Designing an antibody Fv against an archaeal EF1B domain

The target is the translation elongation factor EF1B beta/delta subunit guanine nucleotide exchange domain-containing protein from unclassified Euryarchaeota.

Target sequence (residues written without a prefix): MGEVIVKYKVMLDSESMNRIDTVCDEIQGIPDSVGAIQLVEKKPLAFGLMFVEVTAIIQDGEEFDNPLGKFEDHVKSFDGVTEIETLEMGRL

Starting Fv (H: for heavy and L: for light, each chain numbered sequentially): VH: QVQLQQSGAEVKKPGESLKISCEASGYNFTNYAIGWVRQMPGKGLEWMGIIFIRRRETRYSPPFQGQVTITADRSITTAYLEWSSLKASDTAMYYCARGKRGLLGRGFSPWGQGTLVTVSS VL: DIQMTQSPDSLAVSLGERATINCESSQTLFFRILDRNLLAWYQQKPGQPPKLLISWASTRASGVPDRFSGSGSGTSFTLTISSLQAEDVAVYYCQQDLSTPYTFGQGTRLEIK

Predicted starting complex, target first:
């Protein structure tokens, strides 16, 4: 079946705000086979805290086992990342 | 260095077949699509079609549907544009260009150097 | 199919002056999930392939001088060269890359006055 475009909200713990630029770089470095990164932006959250908004294209065919979950787990493995939340998605 | 290297200029007669190539290097070939653009002498750019490498899907502009065939060979990271029977009106410069990381992209870059095809009696 | 119309067809601008090229699409180019307009600008100098200048209506490609800027949204877009230089003599094209076929505008020829 094809590709899914997903916009994610990526949260960091408050003690890890100094890592936000590094987390953005780590997200940009995700292999296209896991997810093709289209846009990575830092956005204000509240009280001086920031989150990362990520838009990616993820392969979602029958031959792929849980591709969205695998992408999400990959992002959550980055030090300082606490949550990843789907904001919007669509089929391409 | 990301590059698209096209095959050399061609001089052909009407009715002959032709297959021109666009060899990609310096990036993961399956991560992007390759589009083909025609530019007739003294004229603007015309979108011909595109091949999405990972999906193995090809899309054509209506005037070119059934007139040309776009293919690719992943093993040598090369895309092709092919005519089964050339016409004099096929005389033009033909460019390949990389774009559409997935189905979305940020325009087309880089472009090949172009292949001049001349079809005359 | 999305039609792309540029204006003017040609213009002459003095060195150091501002050049403005307009592009209109027959349909909106806004892509909701990216929050971006899928419109690109290209420069083509004589004897050369096109070169990408601007993507997503306003994002400069790597290595493109700051004097080039893009603006606009929906169906109306503008390429601006803030201080024209001799090497900017070229034909400029807009292109939508929202939906196939990824049509180009007819081109705008820019010359030094």
């Amino acid at each position: 079946m094809g590709e899914v475009i997903v916009k994610y909200k990526v949260m960091l713990d408050s003690e890890s705000m100094n890592r936000i630029d590094t987390v953005c770089d780590e997200i940009q470095g995700i292999p296209d086979s896991v997810g093709a990164i289209q846009l990575v932006e830092k956005k204000p959250l509240a009280f001086g805290l920031m989150f990362v908004e990520v838009t990616a294209i993820i392969q979602d065919g029958e031959e792929f086992d849980n591709p969205l979950g695998k992408f999400e787990d990959h992002v959550k493995s980055f030090d300082g990342v606490t949550e990843i939340e789907t904001l919007e998605m669509g089929r391409l | 260095q990301v590059q698209l290297q096209q095959s050399g200029a061609e001089v052909k007669k009407p009715g002959e077949s032709l297959k021109i190539s666009c060899e990609a290097s310096g990036y993961n070939f399956t991560n992007y699509a390759i589009g083909w653009v025609r530019q007739m002498p003294g004229k603007g750019l015309e979108w011909m079609g595109i091949i999405f490498i990972r999906r193995r899907e090809t899309r054509y502009s209506p005037p070119f549907q059934g007139q040309v065939t776009i293919t690719a060979d992943r093993s040598i990271t090369t895309a092709y544009l092919e005519w089964s029977s050339l016409k004099a009106s096929d005389t033009a410069m033909y460019y390949c260009a990389r774009g559409k990381r997935g189905l979305l992209g940020r325009g087309f870059s880089p472009w090949g150097q172009g292949t001049l095809v001349t079809v005359s009696s | 199919d999305i039609q792309m119309t540029q204006s003017p067809d040609s213009l002459a601008v003095s060195l150091g002056e501002r050049a403005t090229i307009n592009c209109e699409s027959s349909q909106t180019l806004f892509f909701r999930i990216l929050d971006r307009n899928l419109l690109a600008w290209y420069q083509q100098k004589p004897g050369q392939p096109p070169k990408l200048l601007i993507s997503w209506a306003s994002t400069r490609a790597s290595g493109v001088p700051d004097r080039f800027s893009g603006s606009g949204s929906g169906t109306s877009f503008t390429l601006t060269i803030s201080s024209l230089q001799a090497e900017d003599v070229a034909v400029y094209y807009c292109q939508q890359d929202l939906s196939t076929p990824y049509t180009f505008g007819q081109g705008t020829r820019l010359e030094i006055k």

All structures and effects described here come from computation, and none was measured in an experiment.

1. Problem: With the starting Fv as the template, what does H:L104D/L:L34Y do? Solution: Predicted affinity decreases sharply. In the template, H:L104 in CDR-H3 rests against target I57, and L:L34 in CDR-L1 against T55. The candidate cannot be placed reliably on the target, so its contacts are unknown. A charge beside nonpolar I57, a bulky ring beside T55, or both may be responsible.

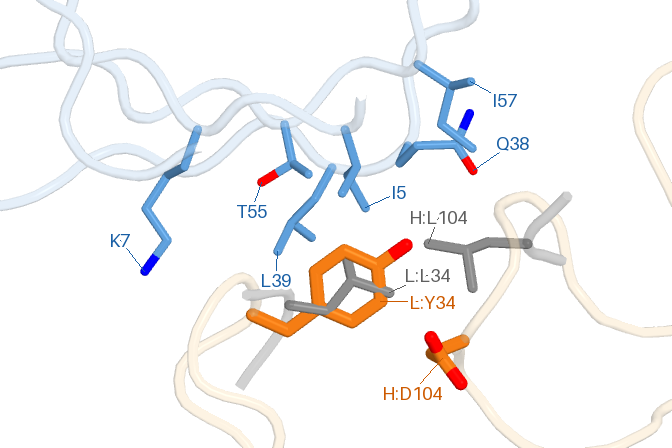
L:L34Y and H:L104D, with old side chains in gray, new ones in orange and target residues, including T55 and I57, in blue. In every panel, a dashed line is a polar contact in that particular model; the description keeps to bonds found in a majority of the models.

2. Problem: How does H:R101N/H:R106N/L:F31L fare? Solution: It gives a predicted loss. H:R101 in CDR-H3 forms a salt bridge with D32 and hydrogen bonds with Q38 and the I37 backbone. H:R106 only grazes Q38 and L39, while L:F31 in CDR-L1 covers I5 and L92. No dependable binding mode emerges, but removing two positive charges and an aromatic ring could cost both polar and nonpolar contact.

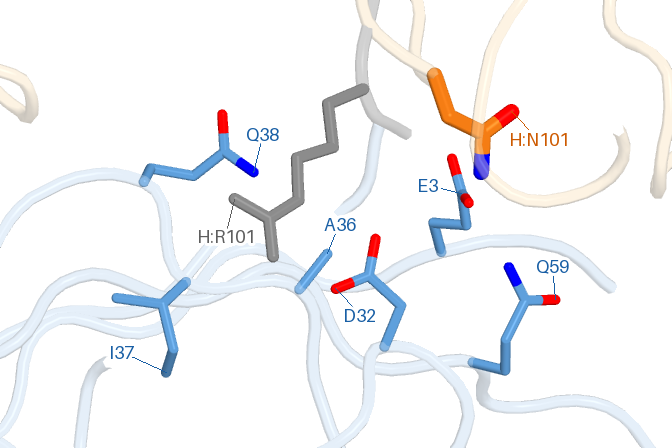
H:R101N, laid onto the template's pose, near target D32, I37 and Q38.

3. Problem: What follows from L:L34F/L:R36N, both in CDR-L1? Solution: The predicted loss is large, and the candidate's position on the target is uncertain. Asparagine cannot reproduce the salt bridge from L:R36 to E41, and phenylalanine may fit poorly where leucine meets T55. The two effects cannot be separated.

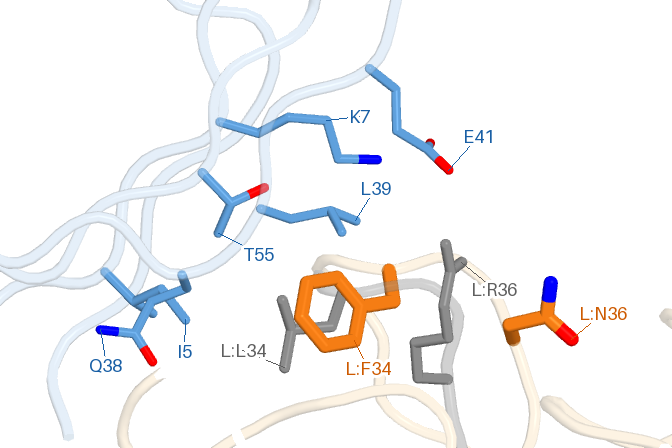
L:L34F and L:R36N with target L39, E41 and T55.

4. Problem: What is the effect of H:L104R/L:I33F? Solution: Predicted affinity is about unchanged, and the template stays. L:F33 keeps the isoleucine's packing against I5, E88 and M89, while its backbone hydrogen bond moves from K7 to T55. H:R104 only brushes Q38, I57 and L92, giving up the leucine's closer fit on I57. New contacts may compensate: L:R32 bonds to K7 through its backbone and leans on E88, and L:L34 reaches Q38.

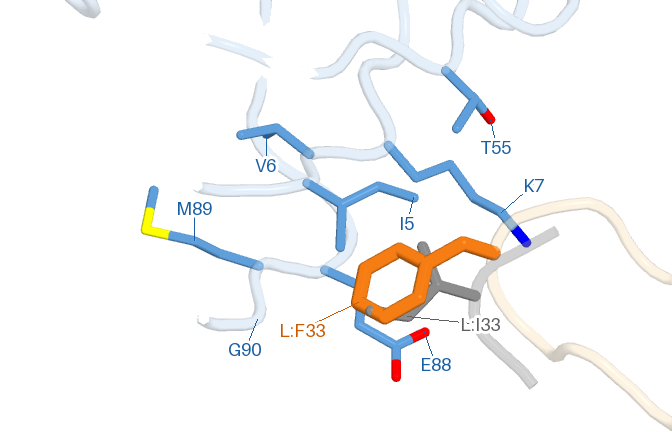
L:I33F among target I5, K7, T55, E88 and M89.

5. Problem: What happens with H:L104P/L:R36G? Solution: Predicted affinity decreases steeply. The replacements remove the leucine on I57 and the arginine paired with E41. Proline restricts a backbone and glycine loosens it, so the loops may also change shape, though no trustworthy complex is available to show this.

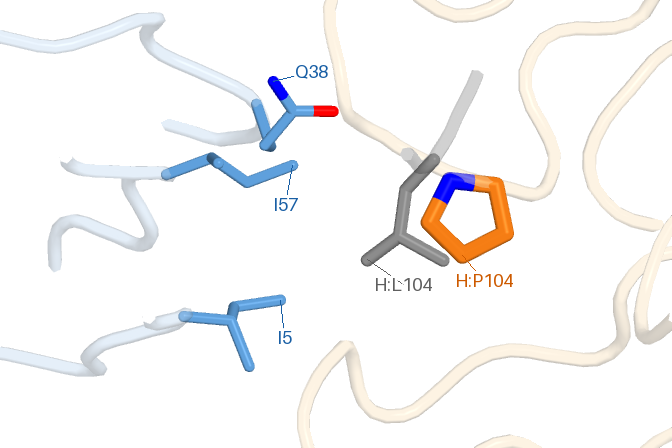
H:L104P, laid onto the template's pose, beside target I5, Q38 and I57.

6. Problem: How does H:N31S/L:F31E/L:R36N compare with the template? Solution: It brings a large predicted loss, with no well-defined binding mode. H:N31 in CDR-H1 originally touches and hydrogen-bonds to D32, which serine may be too short to reach. The other replacements put a charge where phenylalanine meets nonpolar I5 and L92, and remove the salt bridge to E41. Any of these could contribute.

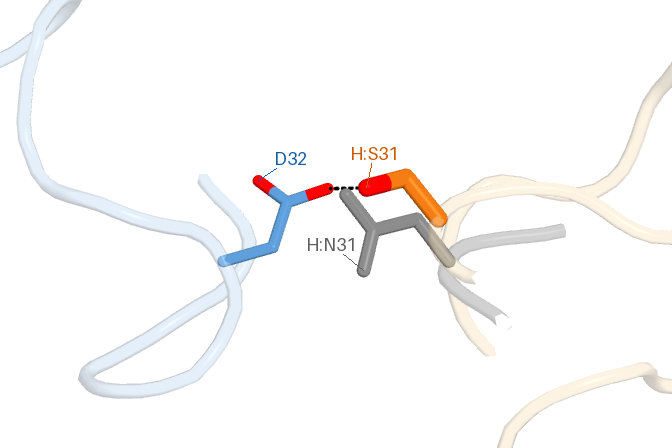
H:N31S next to target D32.

7. Problem: What does L:I33Y/L:L34Q do? Solution: Predicted affinity decreases greatly, and the new contacts cannot be assigned. Both side chains become more polar where the template lies against I5, E88, M89 and T55. Since candidate 4 accommodates a ring at L:33, the tyrosine hydroxyl or the glutamine seems a likelier cause than ring size alone.

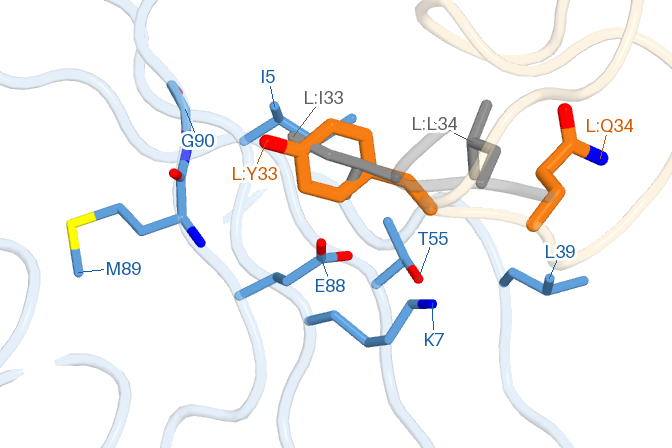
L:I33Y and L:L34Q with target I5, T55, E88 and M89.

8. Problem: What comes of H:R106E/L:R36G? Solution: A large predicted loss results. One arginine lies at the edge of Q38 and L39, and the other pairs with E41. Replacing them makes the binder more negative, which plausibly suits this acidic target poorly, but the modelled complex is too uncertain to confirm it.

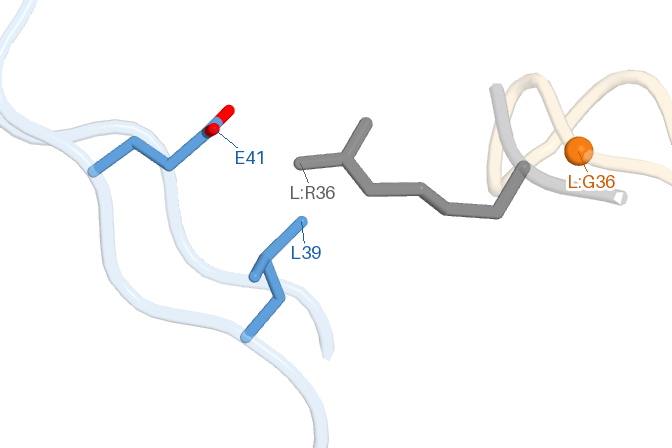
L:R36G beside target L39 and E41.

9. Problem: How does the design respond to H:L103M/L:I33R? Solution: Its predicted affinity decreases sharply, and it finds no reliable placement. H:L103 contacts L92 in the template, and methionine preserves its nonpolar character. Arginine is the more drastic replacement, bringing a long, charged side chain to the patch formed by I5, E88 and M89.

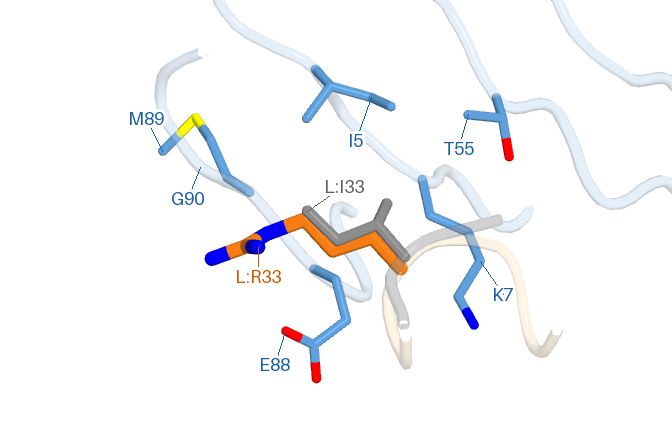
L:I33R with target I5, K7, E88 and M89.

10. Problem: What about the pairing H:R106Q/L:I33R? Solution: The predicted loss is again large, with the new contacts unresolved. H:R106 has only glancing contact with Q38 and L39 to give up. The replacement shared with candidate 9 suggests that arginine is a poor substitute for isoleucine against I5 and M89, although it is never tested alone.

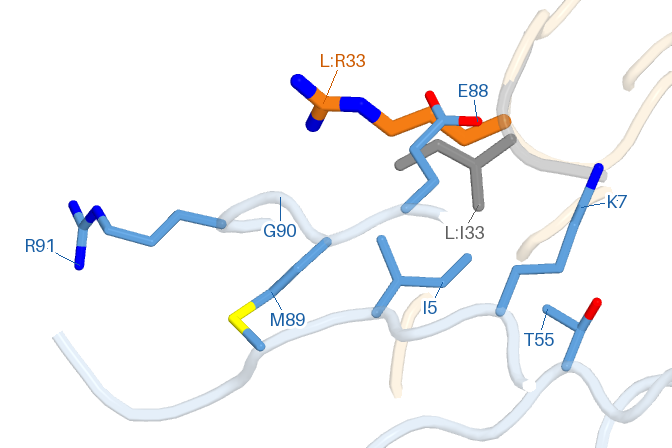
L:I33R with target I5, E88, M89, G90 and R91.

11. Problem: What does L:F31N/L:L34T change? Solution: Predicted affinity decreases by a wide margin. Small polar residues replace the phenylalanine on I5 and L92 and the leucine on T55. Reduced nonpolar coverage of the target's strands is a reasonable explanation, though there is no convincing pose to check it against.

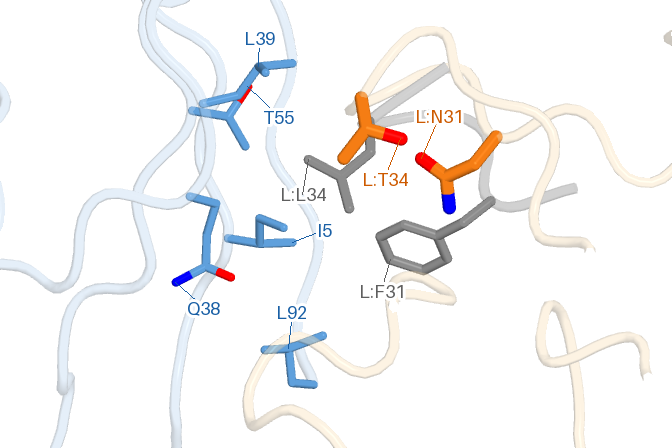
L:L34T and L:F31N near target I5, T55 and L92.

12. Problem: How does H:R101S/H:G102S/L:R36S fare? Solution: Predicted affinity holds roughly level, so the starting Fv remains the template. The salt bridges to D32 and E41 disappear, as do the hydrogen bonds of H:R101 and the contact of H:L103 with L92. In exchange, H:S102 settles against I57, which glycine only skimmed, H:R54 meets S33, and L:L34 adds I5 and Q38. Neither replaced arginine appears indispensable, which cautions against blaming earlier losses on the E41 salt bridge alone.

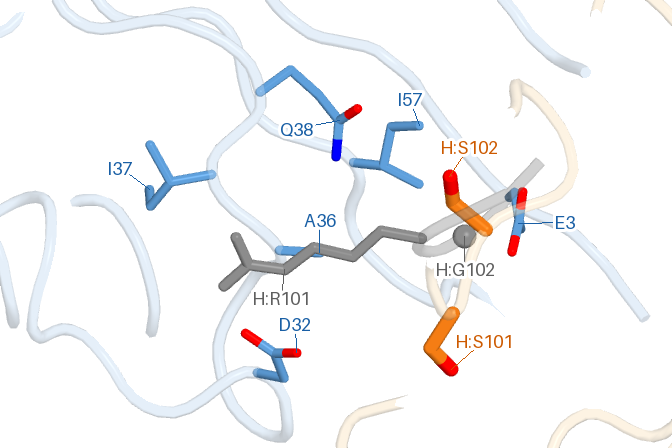
H:R101S and H:G102S with target E3, D32, Q38 and I57.

13. Problem: What results from H:N31P/L:F31R/L:I33T? Solution: There is a predicted loss, and the binding mode is unclear. Proline lacks the amide that bonds to D32, arginine brings charge to I5 and L92, and threonine offers less nonpolar surface to I5 and M89. Each is a possible cause.

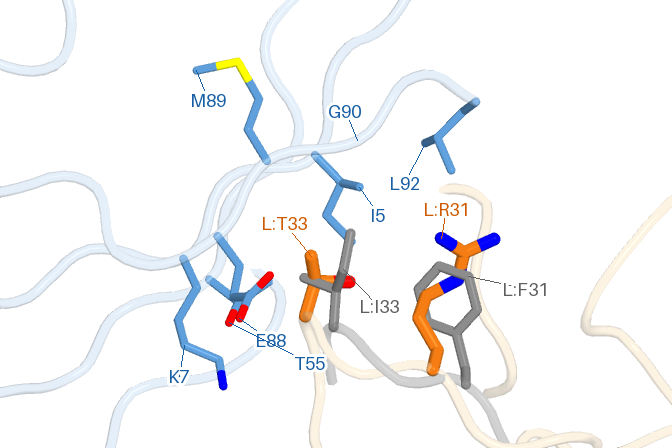
L:I33T and L:F31R near target I5, E88, M89 and L92.

14. Problem: What is the effect of H:R54G/H:G102R/L:F31Y? Solution: Predicted affinity increases, and this candidate becomes the template. Where glycine made little contact, H:R102 forms a salt bridge with E3 and lies across I57 and L92. H:R101 switches its salt bridge from D32 to E3 and loses its backbone bond to Q38, which now packs with H:L104 and hydrogen-bonds to H:R106. Meanwhile, H:G54 in CDR-H2 gives up the arginine's contact with Q59, H:N31 no longer rests on D32, and L:Y31 only skims I5 and L92. The contacts point to H:R102 as the source of the gain, but it is not isolated.

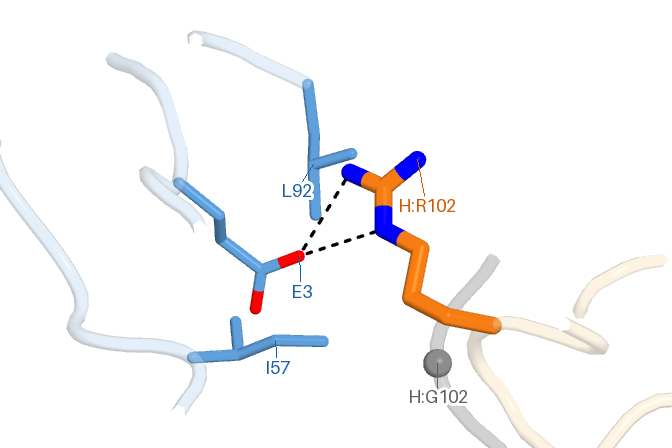
H:G102R with target E3, I57 and L92, the old binder laid onto the new pose.

15. Problem: On this template, what does H:R106Q/L:Y31I/L:I33E do? Solution: Predicted affinity decreases, and the replacements are dropped. H:Q106 loses the hydrogen bond to Q38, while packing of H:L104 on Q38 and of H:R102 on L92 also lapses. L:E33 keeps I5 and E88, adds M89, bonds to the G90 backbone and shifts its own backbone bond from K7 to T55, but it puts a negative charge close to E88. That repulsion and the looser CDR-H3 may outweigh the additions, which include L:I31 against I5 and a salt bridge from H:R55 to E3.

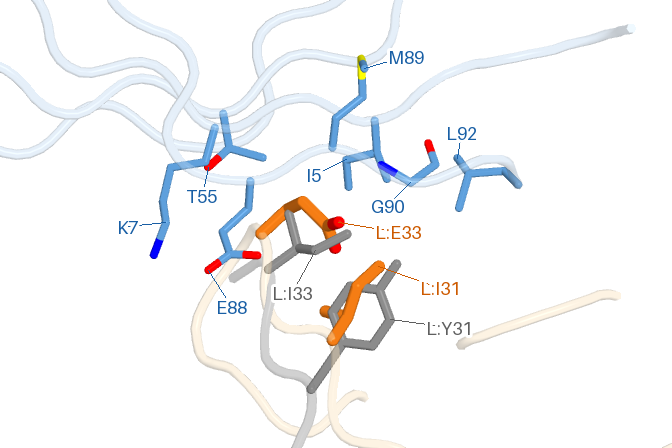
L:I33E and L:Y31I with target I5, T55, E88, M89 and G90.

16. Problem: What happens with H:R102Y/L:I33L? Solution: It yields a predicted gain, and both replacements are kept. H:Y102 trades the salt bridge with E3 for a hydrogen bond and packing, and still covers I57 and L92. L:L33 adds V6 and M89 to the isoleucine's I5 and E88, and its backbone bonds to T55 instead of K7. L:R32 takes over the K7 bond while losing its packing on E88, and L:Y31 closes onto I5. A better nonpolar fit at either replaced position could explain the result.

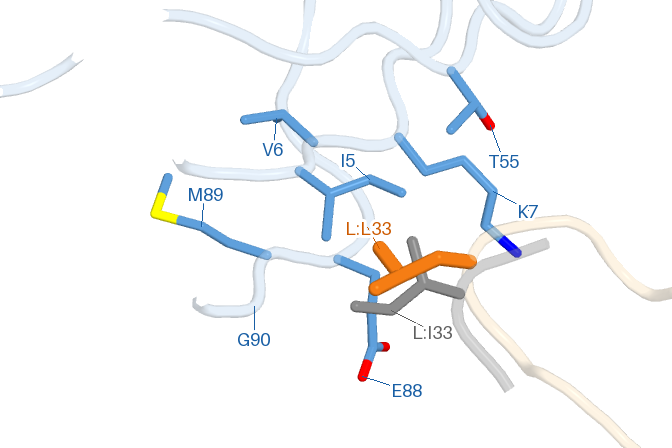
L:I33L among target I5, V6, T55, E88 and M89.

Candidate 16 is the best design overall. It carries H:R54G/H:G102Y/L:F31Y/L:I33L and shows a large predicted gain over the start, with an interface modelled at moderate confidence.

Final sequence: VH: QVQLQQSGAEVKKPGESLKISCEASGYNFTNYAIGWVRQMPGKGLEWMGIIFIGRRETRYSPPFQGQVTITADRSITTAYLEWSSLKASDTAMYYCARGKRYLLGRGFSPWGQGTLVTVSS VL: DIQMTQSPDSLAVSLGERATINCESSQTLFYRLLDRNLLAWYQQKPGQPPKLLISWASTRASGVPDRFSGSGSGTSFTLTISSLQAEDVAVYYCQQDLSTPYTFGQGTRLEIK

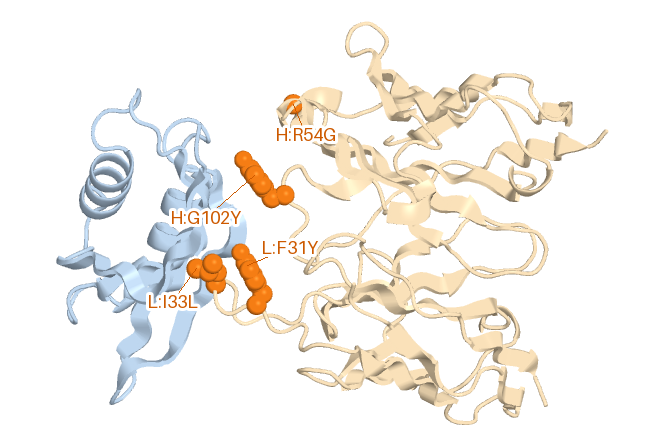
The whole final complex, with the target in pale blue, the binder in pale orange and side chains that differ from the start as orange spheres.

The predictions favor a binder that covers the target's strands with CDR-L1 and CDR-H3, although every preference is inferred from combined replacements. In CDR-L1, they favor a nonpolar residue such as leucine at L:33 against I5, V6 and M89, an aromatic ring at L:31 by I5, and leucine at L:34 against L39 and T55. In CDR-H3, they favor a large side chain at H:102, tyrosine or arginine, that spans I57 and L92 and offers E3 a polar partner. H:L104 and H:R106 engage Q38, and L:W56 in CDR-L2 covers L39.

Complementary charges surround this core: L:R32 with E88, L:D35 with K7 and K43 despite nearby E53, and L:R36 with E41, a pair that can be given up in at least one setting. The predictions argue against charged or polar replacements at L:33, nonaromatic ones at L:31, and exchanging L:L34 or H:R106. Aspartate or proline at H:104 and glycine or asparagine at L:36 appear only in candidates with large predicted losses.